# Binder swaps against a glyoxalase-family protein

The target was the glyoxalase/bleomycin resistance protein/dioxygenase from Coraliomargarita akajimensis.

Target sequence: MVPSRDVAETTAFFTEILKFKVILNSADYCIVGHGEFEIHIQTAEATVGQMSFYMEVDDLDQVWSLIQEVKTDLKLRPPFEQAYGMREIHLQVPATKALLFIGQAC

Starting minibinder sequence: QDKRSIPRPVRIIVYDEKGNVVFDLEKEMSEEEAEKKLEEIIKILQKSKEGYVIRVPGSPKLGIIHVNKNNVIQYFRINL

Modelled complex:
């Protein structure tokens, strides 16, 4: 469950940039998915606790290319190597306080 | 007898916040044994006020886990 100040904006990030599909859509609640993985996005006023989640991908450079096609300023750290052998992008999911780690083994 | 999960090579590596390896187990384990071992390790790590990263290389279900006192970051593998 990802608390969002703007469910439409958060949903658009996953669908337009990360190519997730909409499974369920309403004004206050949206479910997006990729394969068997689902993200539930719920409207929230005050930020309820910061959360984080990790997405391991097959091709981080492809994901980075998708992110760079966006004209909107995303709060992110570009690809970098972690000491634990993963190359990662860290970003704040739009309209949320969720931190998303996107990684690939290197 | 019942067809059971055959143990396979499993490696569990724990890194501290500075990136040092503080635990490295390489052992033949079934998937069930590996999950149980991982739960034990997480419990121990959560007694500390520091953060850790656990890698289970080659595991489609248990790839990488971030752990601290209050939180275990959810991990997902997607084909992207």
């Amino acid at each position: 469950m990802v608390p969002s100040r703007d469910v439409a904006e958060t949903t658009a990030f996953f669908t337009e940039i990360l190519k997730f599909k909409v499974i369920l859509n309403s004004a206050d609640y949206c479910i997006v998915g990729h394969g068997e993985f689902e993200i539930h996005i719920q409207t929230a006023e005050a930020t309820v606790g910061q959360m984080s989640f990790y997405m391991e991908v097959d091709d981080l450079d492809q994901v980075w290319s998708l992110i760079q096609e966006v004209k909107t300023d995303l709060k992110l750290r570009p690809p970098f190597e972690q000491a634990y052998g993963m190359r990662e992008i860290h970003l704040q999911v739009p309209a949320t306080k969720a931190l998303l780690f996107i990684g690939q083994a290197c | 007898q019942d067809k059971r999960s055959i143990p396979r090579p499993v490696r569990i590596i724990v890194y501290d916040e500075k990136g040092n390896v503080v635990f490295d187990l390489e052992k033949e384990m079934s998937e069930e044994e590996a999950e149980k071992k991982l739960e034990e390790i997480i419990k121990i790590l959560q007694k500390s006020k520091e953060g850790y990263v656990i890698r289970v290389p080659g595991s489609p279900k248990l790839g990488i886990i971030h752990v601290n006192k209050n939180n275990v970051i959810q991990y997902f593998r997607i084909n992207l």

All structures and binding effects described here were predicted by computation, and none was measured experimentally.

## The binder's loops and fifth strand

The first mutant had glutamate in place of Gly63, a binder loop residue that only grazed the target's Glu56. It ranked far worse than the starting design, and no reliable binding pose emerged. A new negative charge may have been repelled by Glu56, or the loop may have needed glycine's flexibility.

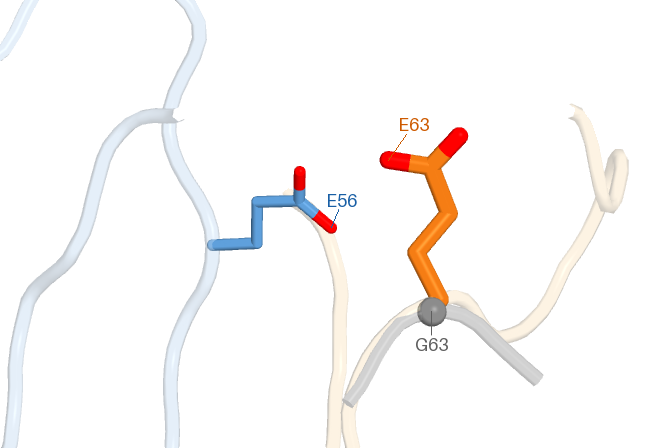
Glutamate in place of Gly63 near the target's Glu56, with the old side chain gray, the new one orange and target residues blue. These views use one predicted model apiece and draw its polar contacts as dashes; only those that persist from model to model count as bonds in the text.

The next mutant combined leucine in place of Gln74 with valine in place of Leu80. Gln74, in the binder's fifth strand, had paired backbone to backbone with the target's Tyr54. Leu80, in the following loop, had rested on the target's Val57 and Val63 and made backbone hydrogen bonds with Asp58 and Asp59. The pair ranked worse and could not be placed with confidence. Valine may have been too short for that hydrophobic patch, but neither swap could be blamed individually.

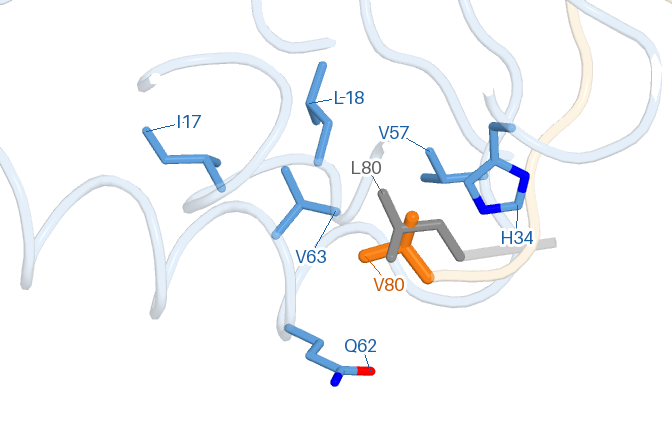
Valine in place of Leu80, with the target's Leu18, Val57 and Val63.

Glutamine in place of Asn79 lengthened a binder loop residue that had brushed the target's His34 and Asp58. This was a poorer predicted binder, with an uncertain pose. The original light contacts offered little explanation, though the longer side chain may have fitted the loop badly.

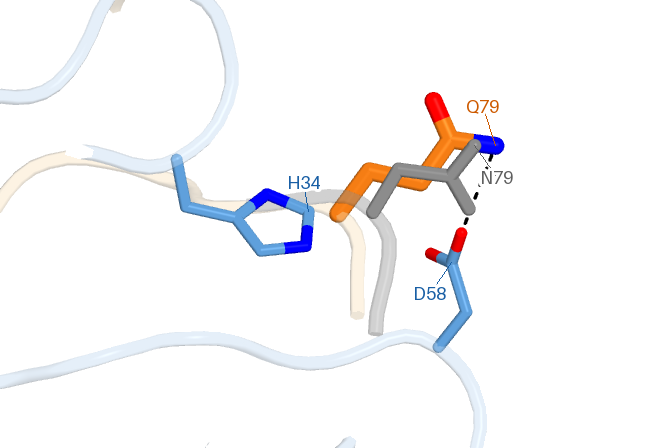
Glutamine in place of Asn79, beside the target's His34 and Asp58.

Serine in place of Asn79 shortened the same lightly engaged residue. The predicted effect was about neutral, so the starting design was kept. Ser79 formed a hydrogen bond from its backbone to the target's His34, and the binder's Leu80 reached the target's Leu18. Small polar residues seemed sufficient here.

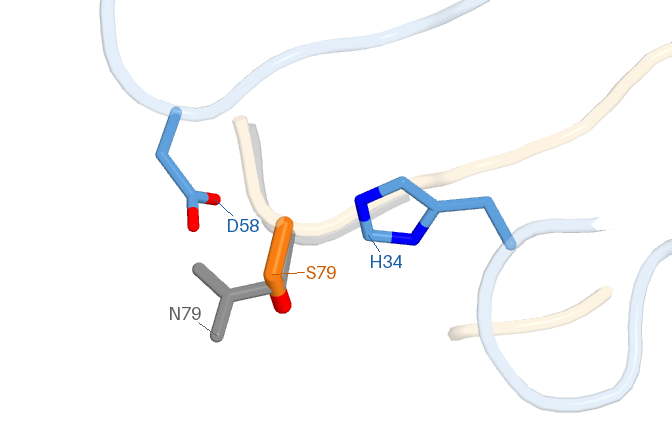
Serine in place of Asn79, beside the target's His34 and Asp58.

## Around the target's Tyr84 and Phe37

Arg55, in the binder's third strand, hydrogen-bonded to the backbone of the target's Tyr84 and lay against Met86. With leucine in place of Arg55, the design was predicted to bind far more weakly. Its position on the target was unresolved. Leucine could offer hydrophobic contact, but probably missed arginine's reach and its ability to donate hydrogen bonds.

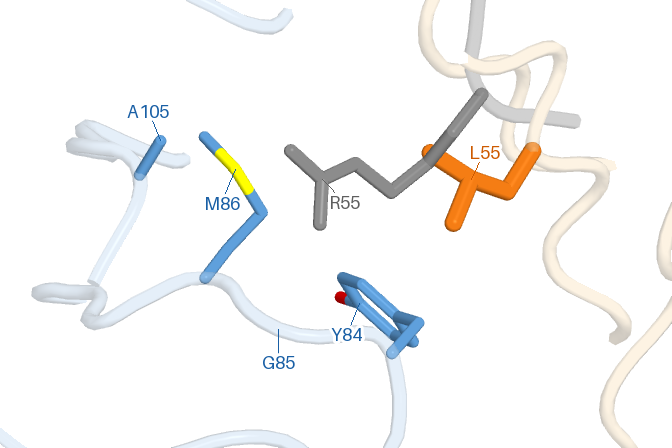
Leucine in place of Arg55, with the target's Tyr84, Gly85 and Met86.

Aspartate in place of Arg55 put a short, acidic side chain at that same contact with Tyr84 and Met86. It too ranked far worse and lacked a dependable pose. A carboxylate cannot donate a hydrogen bond to a backbone carbonyl, so polarity alone was evidently not enough.

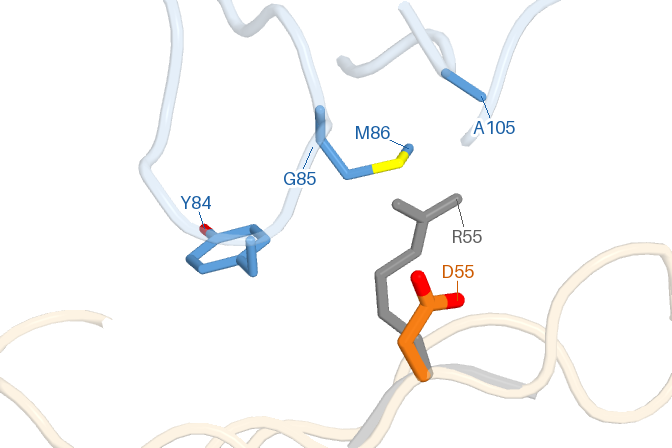
Aspartate in place of Arg55, laid onto the earlier design's pose near the target's Tyr84, Gly85 and Met86.

Another mutant carried tryptophan in place of Tyr15 and methionine in place of Phe76. Tyr15, in the binder's first strand, had leaned on the target's Tyr84. Phe76, in the fifth, had touched the target's Phe37 and Phe53 while its backbone paired with Tyr54 and Glu56. This mutant was a better predicted binder and became the best design so far.

Trp15 stayed on Tyr84, and Met76 kept the old contacts while adding the target's Ile39 and Met55. The binder's Leu80 gained the target's Leu18, while its Ile78 lost Val57. A broader ring at 15 or a nonaromatic side chain at 76 may have fitted better, but the credit could not be divided.

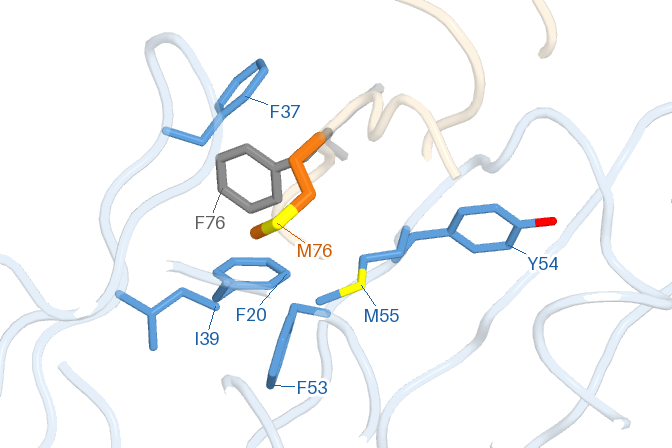
Methionine in place of Phe76, among the target's Phe37, Ile39, Phe53 and Met55.

His66, in the binder's fourth strand, sat against the target's Tyr54 and Phe101 and hydrogen-bonded to Tyr84. Proline in place of His66 ranked worse than the best design so far. Pro66 retained only Tyr54, and the binder's Arg55 lost a hydrogen bond to the target's Gly85 backbone. A new backbone bond from the binder's Gln74 to Ser52 and a salt bridge from its Arg77 to Glu56 did not compensate. Losing the polar ring likely mattered, and proline also tends to distort strands.

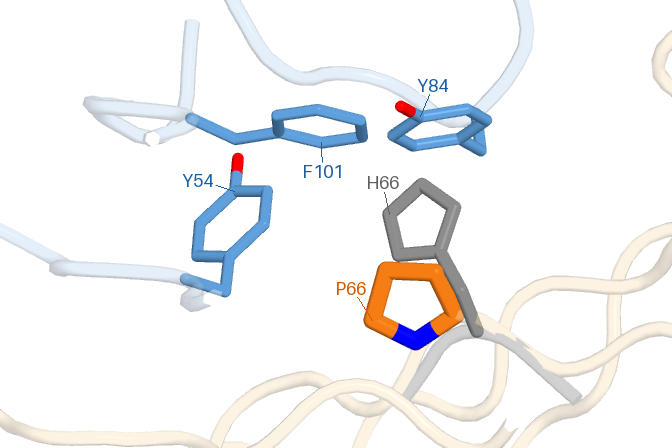
Proline in place of His66, with the target's Tyr54, Tyr84 and Phe101.

Tyrosine in place of His66 offered a larger ring to the same three target aromatics. The predicted effect was strongly negative, and no trustworthy complex was obtained. The site may have required histidine's compact size and particular hydrogen-bond geometry.

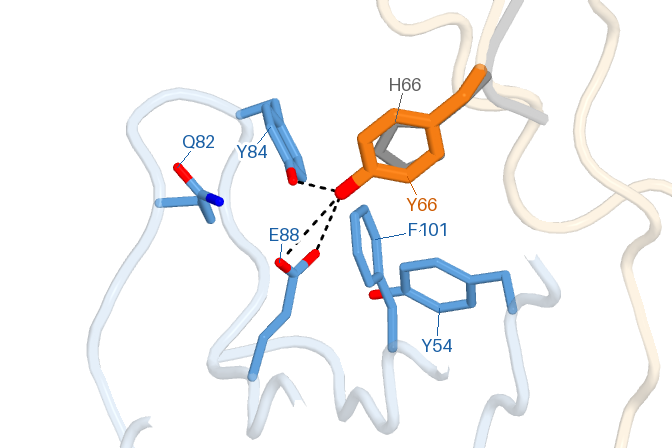
Tyrosine in place of His66, near the target's Tyr54, Tyr84, Glu88 and Phe101.

## The paired strand and its neighbors

Valine in place of Ile78 trimmed a binder side chain that touched the target's Phe20, His34 and Met55, with its backbone paired to Glu56. The mutant ranked about level with the best design so far and was not adopted. Val78 preserved all those contacts, suggesting that isoleucine's extra carbon was dispensable.

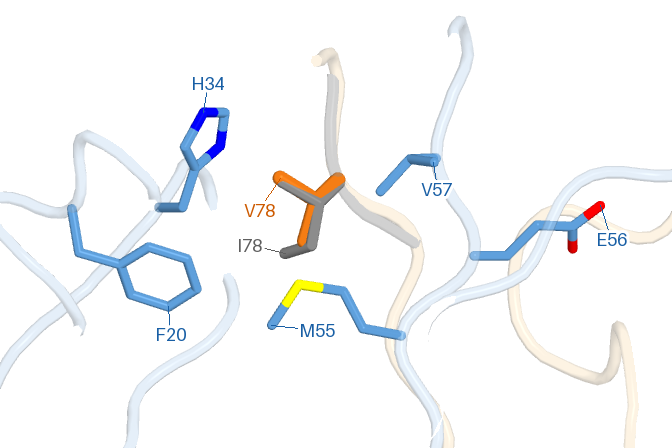
Valine in place of Ile78, with the target's Phe20, His34, Met55 and Glu56.

By now the binder's Arg55 hydrogen-bonded to the backbones of the target's Tyr84 and Gly85 and lay along Tyr84 and Met86. Glutamate in place of Arg55 made a far poorer predicted binder, with no well-defined pose. Although longer than aspartate, glutamate, like both earlier replacements, had no side-chain donor for the target's backbone, which was the likely common cause.

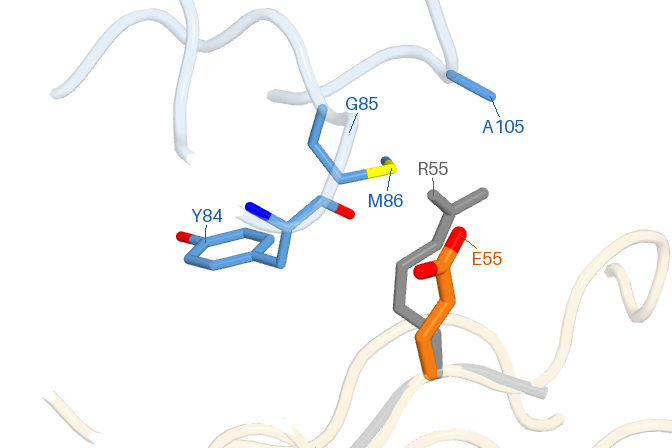
Glutamate in place of Arg55, laid onto the earlier design's pose near the target's Tyr84, Gly85 and Met86.

Valine in place of Gln74 changed a binder residue that met the target's Tyr54 through its backbone. The design ranked far worse, and its pose was in doubt. The contacts did not explain this, since valine usually suits strands and could make the same backbone bond. Together with the earlier mutant containing Leu74, it hinted at a preference for a polar side chain.

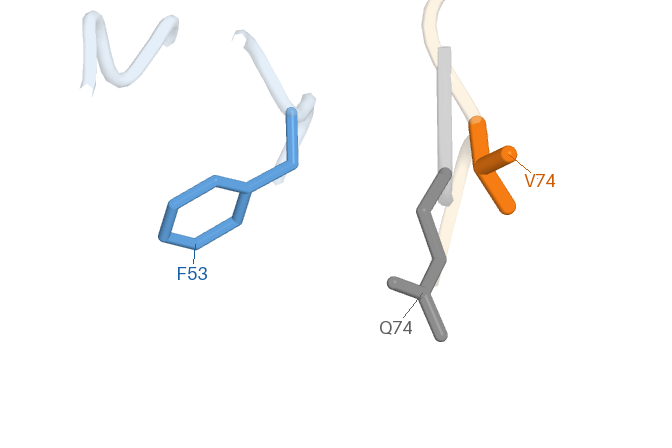
Valine in place of Gln74, next to the target's Phe53.

The binder's Arg77 lay against the target's Glu56, hydrogen-bonded to its backbone and formed a salt bridge with Asp58. Methionine in place of Arg77 was predicted to bind far worse, without a credible docked arrangement. Methionine is also long and flexible, so the missing positive charge and hydrogen-bond donors were the probable loss on this acidic stretch.

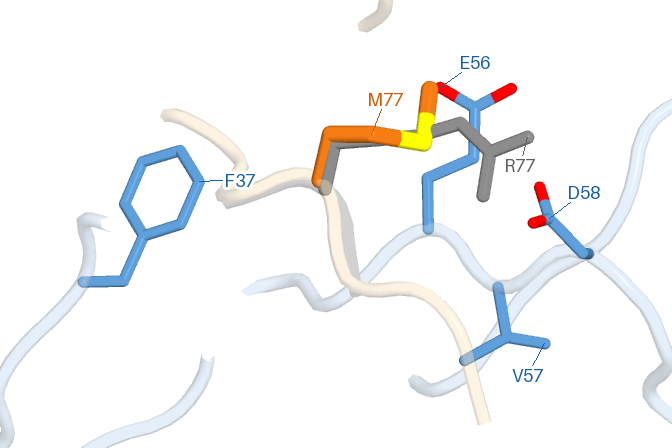
Methionine in place of Arg77, with the target's Phe37, Glu56 and Asp58.

Isoleucine in place of Met76 put a branched binder side chain where methionine had touched the target's Phe37, Ile39, Phe53 and Met55. Predicted binding was essentially unchanged, and methionine stayed. Ile76 kept Phe37, Met55 and the backbone pairing but lost Ile39 and Phe53. Those contacts were apparently not essential, or isoleucine's preference for strands offset their loss.

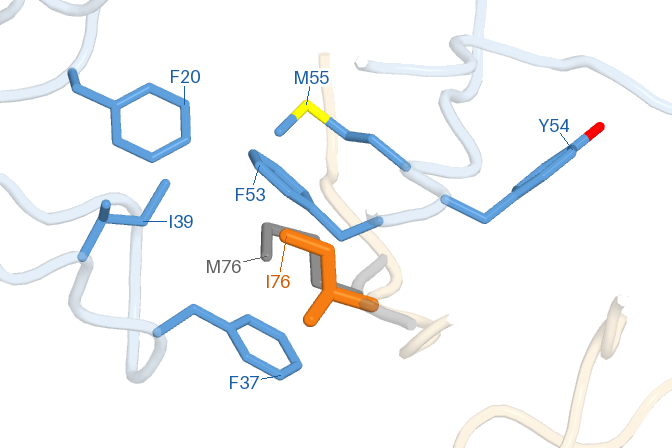
Isoleucine in place of Met76, among the target's Phe37, Ile39, Phe53 and Met55.

The binder's Tyr75 rested on the target's Tyr54 and Glu56 and hydrogen-bonded to the latter. Arginine in place of Tyr75 had a large negative predicted effect and left the pose unsettled. Although arginine could in principle pair with Glu56, the aromatic ring against Tyr54 was probably worth more than an added charge.

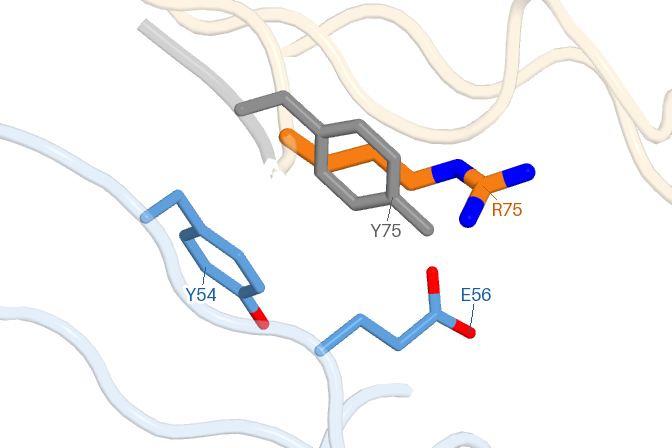
Arginine in place of Tyr75, facing the target's Tyr54 and Glu56.

## The Tyr54 face and its flanks

Valine in place of Ile64 shortened a residue in the binder's fourth strand that touched the target's Tyr54, Tyr84 and Met86. The mutant ranked better and took over as the best design so far. Val64 kept Tyr54 and Met86 but left Tyr84, which the binder's His66 now leaned against. The smaller hydrophobic side chain may have let these surfaces settle together more comfortably.

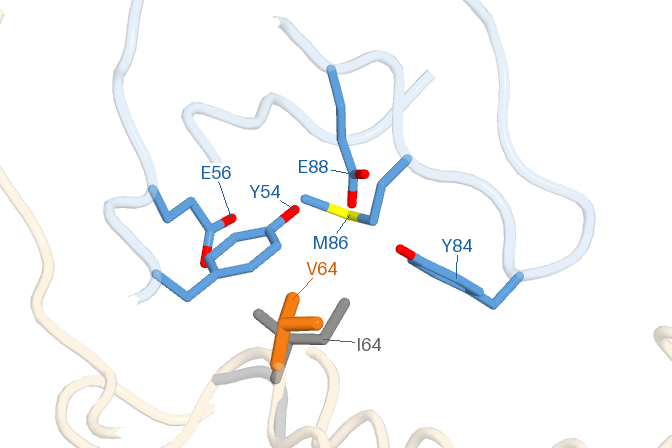
Valine in place of Ile64, with the target's Tyr54, Tyr84 and Met86.

Threonine in place of Ile73 altered a binder loop residue resting on the target's Ser52 and Phe53. This mutant was predicted to bind more tightly and was carried forward. Thr73 kept both contacts and added the target's Phe101. The binder's Gln74 gained a backbone bond with the target's Ser52 and contact with Phe53, although His66 no longer leaned on Tyr84. A smaller residue may have allowed the strand pairing to extend.

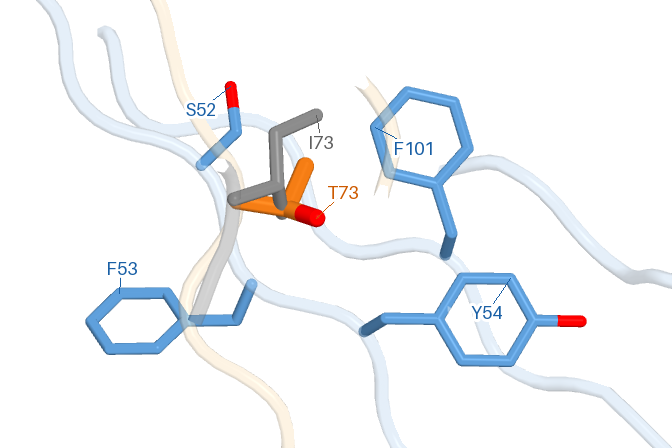
Threonine in place of Ile73, with the target's Ser52, Phe53 and Phe101.

Threonine in place of Val64 introduced a hydroxyl, with little change in shape, where the binder met the target's Tyr54 and Met86. It ranked far worse than the best design so far. Thr64 held only Tyr54, and the binder's Thr73 lost the target's Phe53. The position seemed to need a nonpolar group as well as a small one.

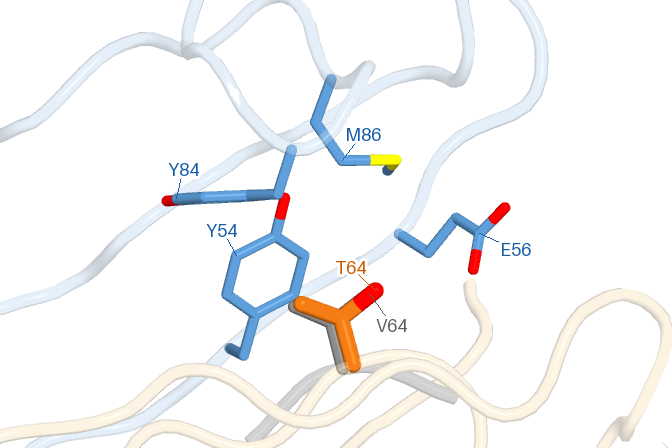
Threonine in place of Val64, near the target's Tyr54, Tyr84 and Met86.

Phenylalanine in place of His66 was then combined with asparagine in place of Ile78. The binder's His66 had touched the target's Tyr54 and Phe101 and hydrogen-bonded to Tyr84, while Ile78 had touched His34 and Met55 and paired with the Glu56 backbone. The result was a far poorer predicted binder.

Phe66 contacted the target's Tyr54, Tyr84 and Phe101 but made no hydrogen bond. Asn78 kept the old contacts and added hydrogen bonds to the target's His34 and Leu18 backbone, and the binder's Leu80 reached Lys19. However, the binder's Thr73 lost Phe53 and Phe101, and Gln74 lost its bond with Ser52. Removing histidine, putting an amide on a largely hydrophobic patch, or both could have been responsible.

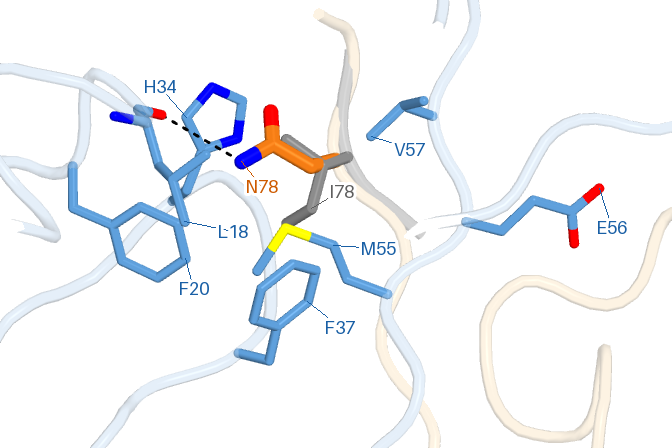
Asparagine in place of Ile78, with the target's Leu18, Phe20, His34 and Met55.

## The resulting design and the target's preferences

The best design overall carried tryptophan in place of Tyr15, valine in place of Ile64, threonine in place of Ile73 and methionine in place of Phe76. It ranked far better than the start, and its interface was predicted with confidence.

Final sequence: QDKRSIPRPVRIIVWDEKGNVVFDLEKEMSEEEAEKKLEEIIKILQKSKEGYVIRVPGSPKLGVIHVNKNNVTQYMRINL

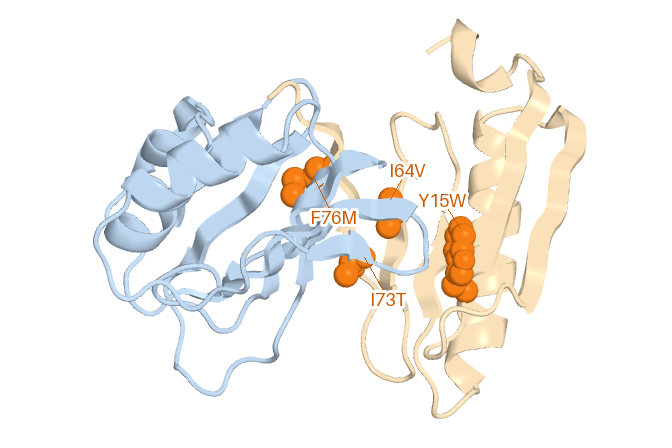
The whole final complex, with the target pale blue, the binder pale orange and side chains that differ from the start shown as orange spheres.

The predictions favored a binder strand, residues 74 to 78, paired with the target's backbone at Ser52, Tyr54 and Glu56. On one side, it needed hydrophobic residues: methionine or isoleucine at 76 against the target's Phe37, and isoleucine or valine at 78 against Met55. On the other, tyrosine at 75 covered the target's Tyr54 and arginine at 77 met Asp58. Glutamine at 74, a small threonine at 73 and leucine at 80, against the target's Leu18 and Val63, completed this edge.

Around the target's Tyr54, Tyr84 and Met86, the predictions favored arginine at binder position 55 to donate hydrogen bonds, histidine at 66 and a small, nonpolar valine at 64. Tryptophan at 15 also fitted, though it was never tested alone.

They disfavored replacing either arginine, His66 or Tyr75 in the binder, as well as glutamate at 63, a hydroxyl at 64, valine at 74 and glutamine at 79. Modest changes in size were tolerated or rewarded more often than changes in charge, and extra contacts alone did not ensure better predicted binding.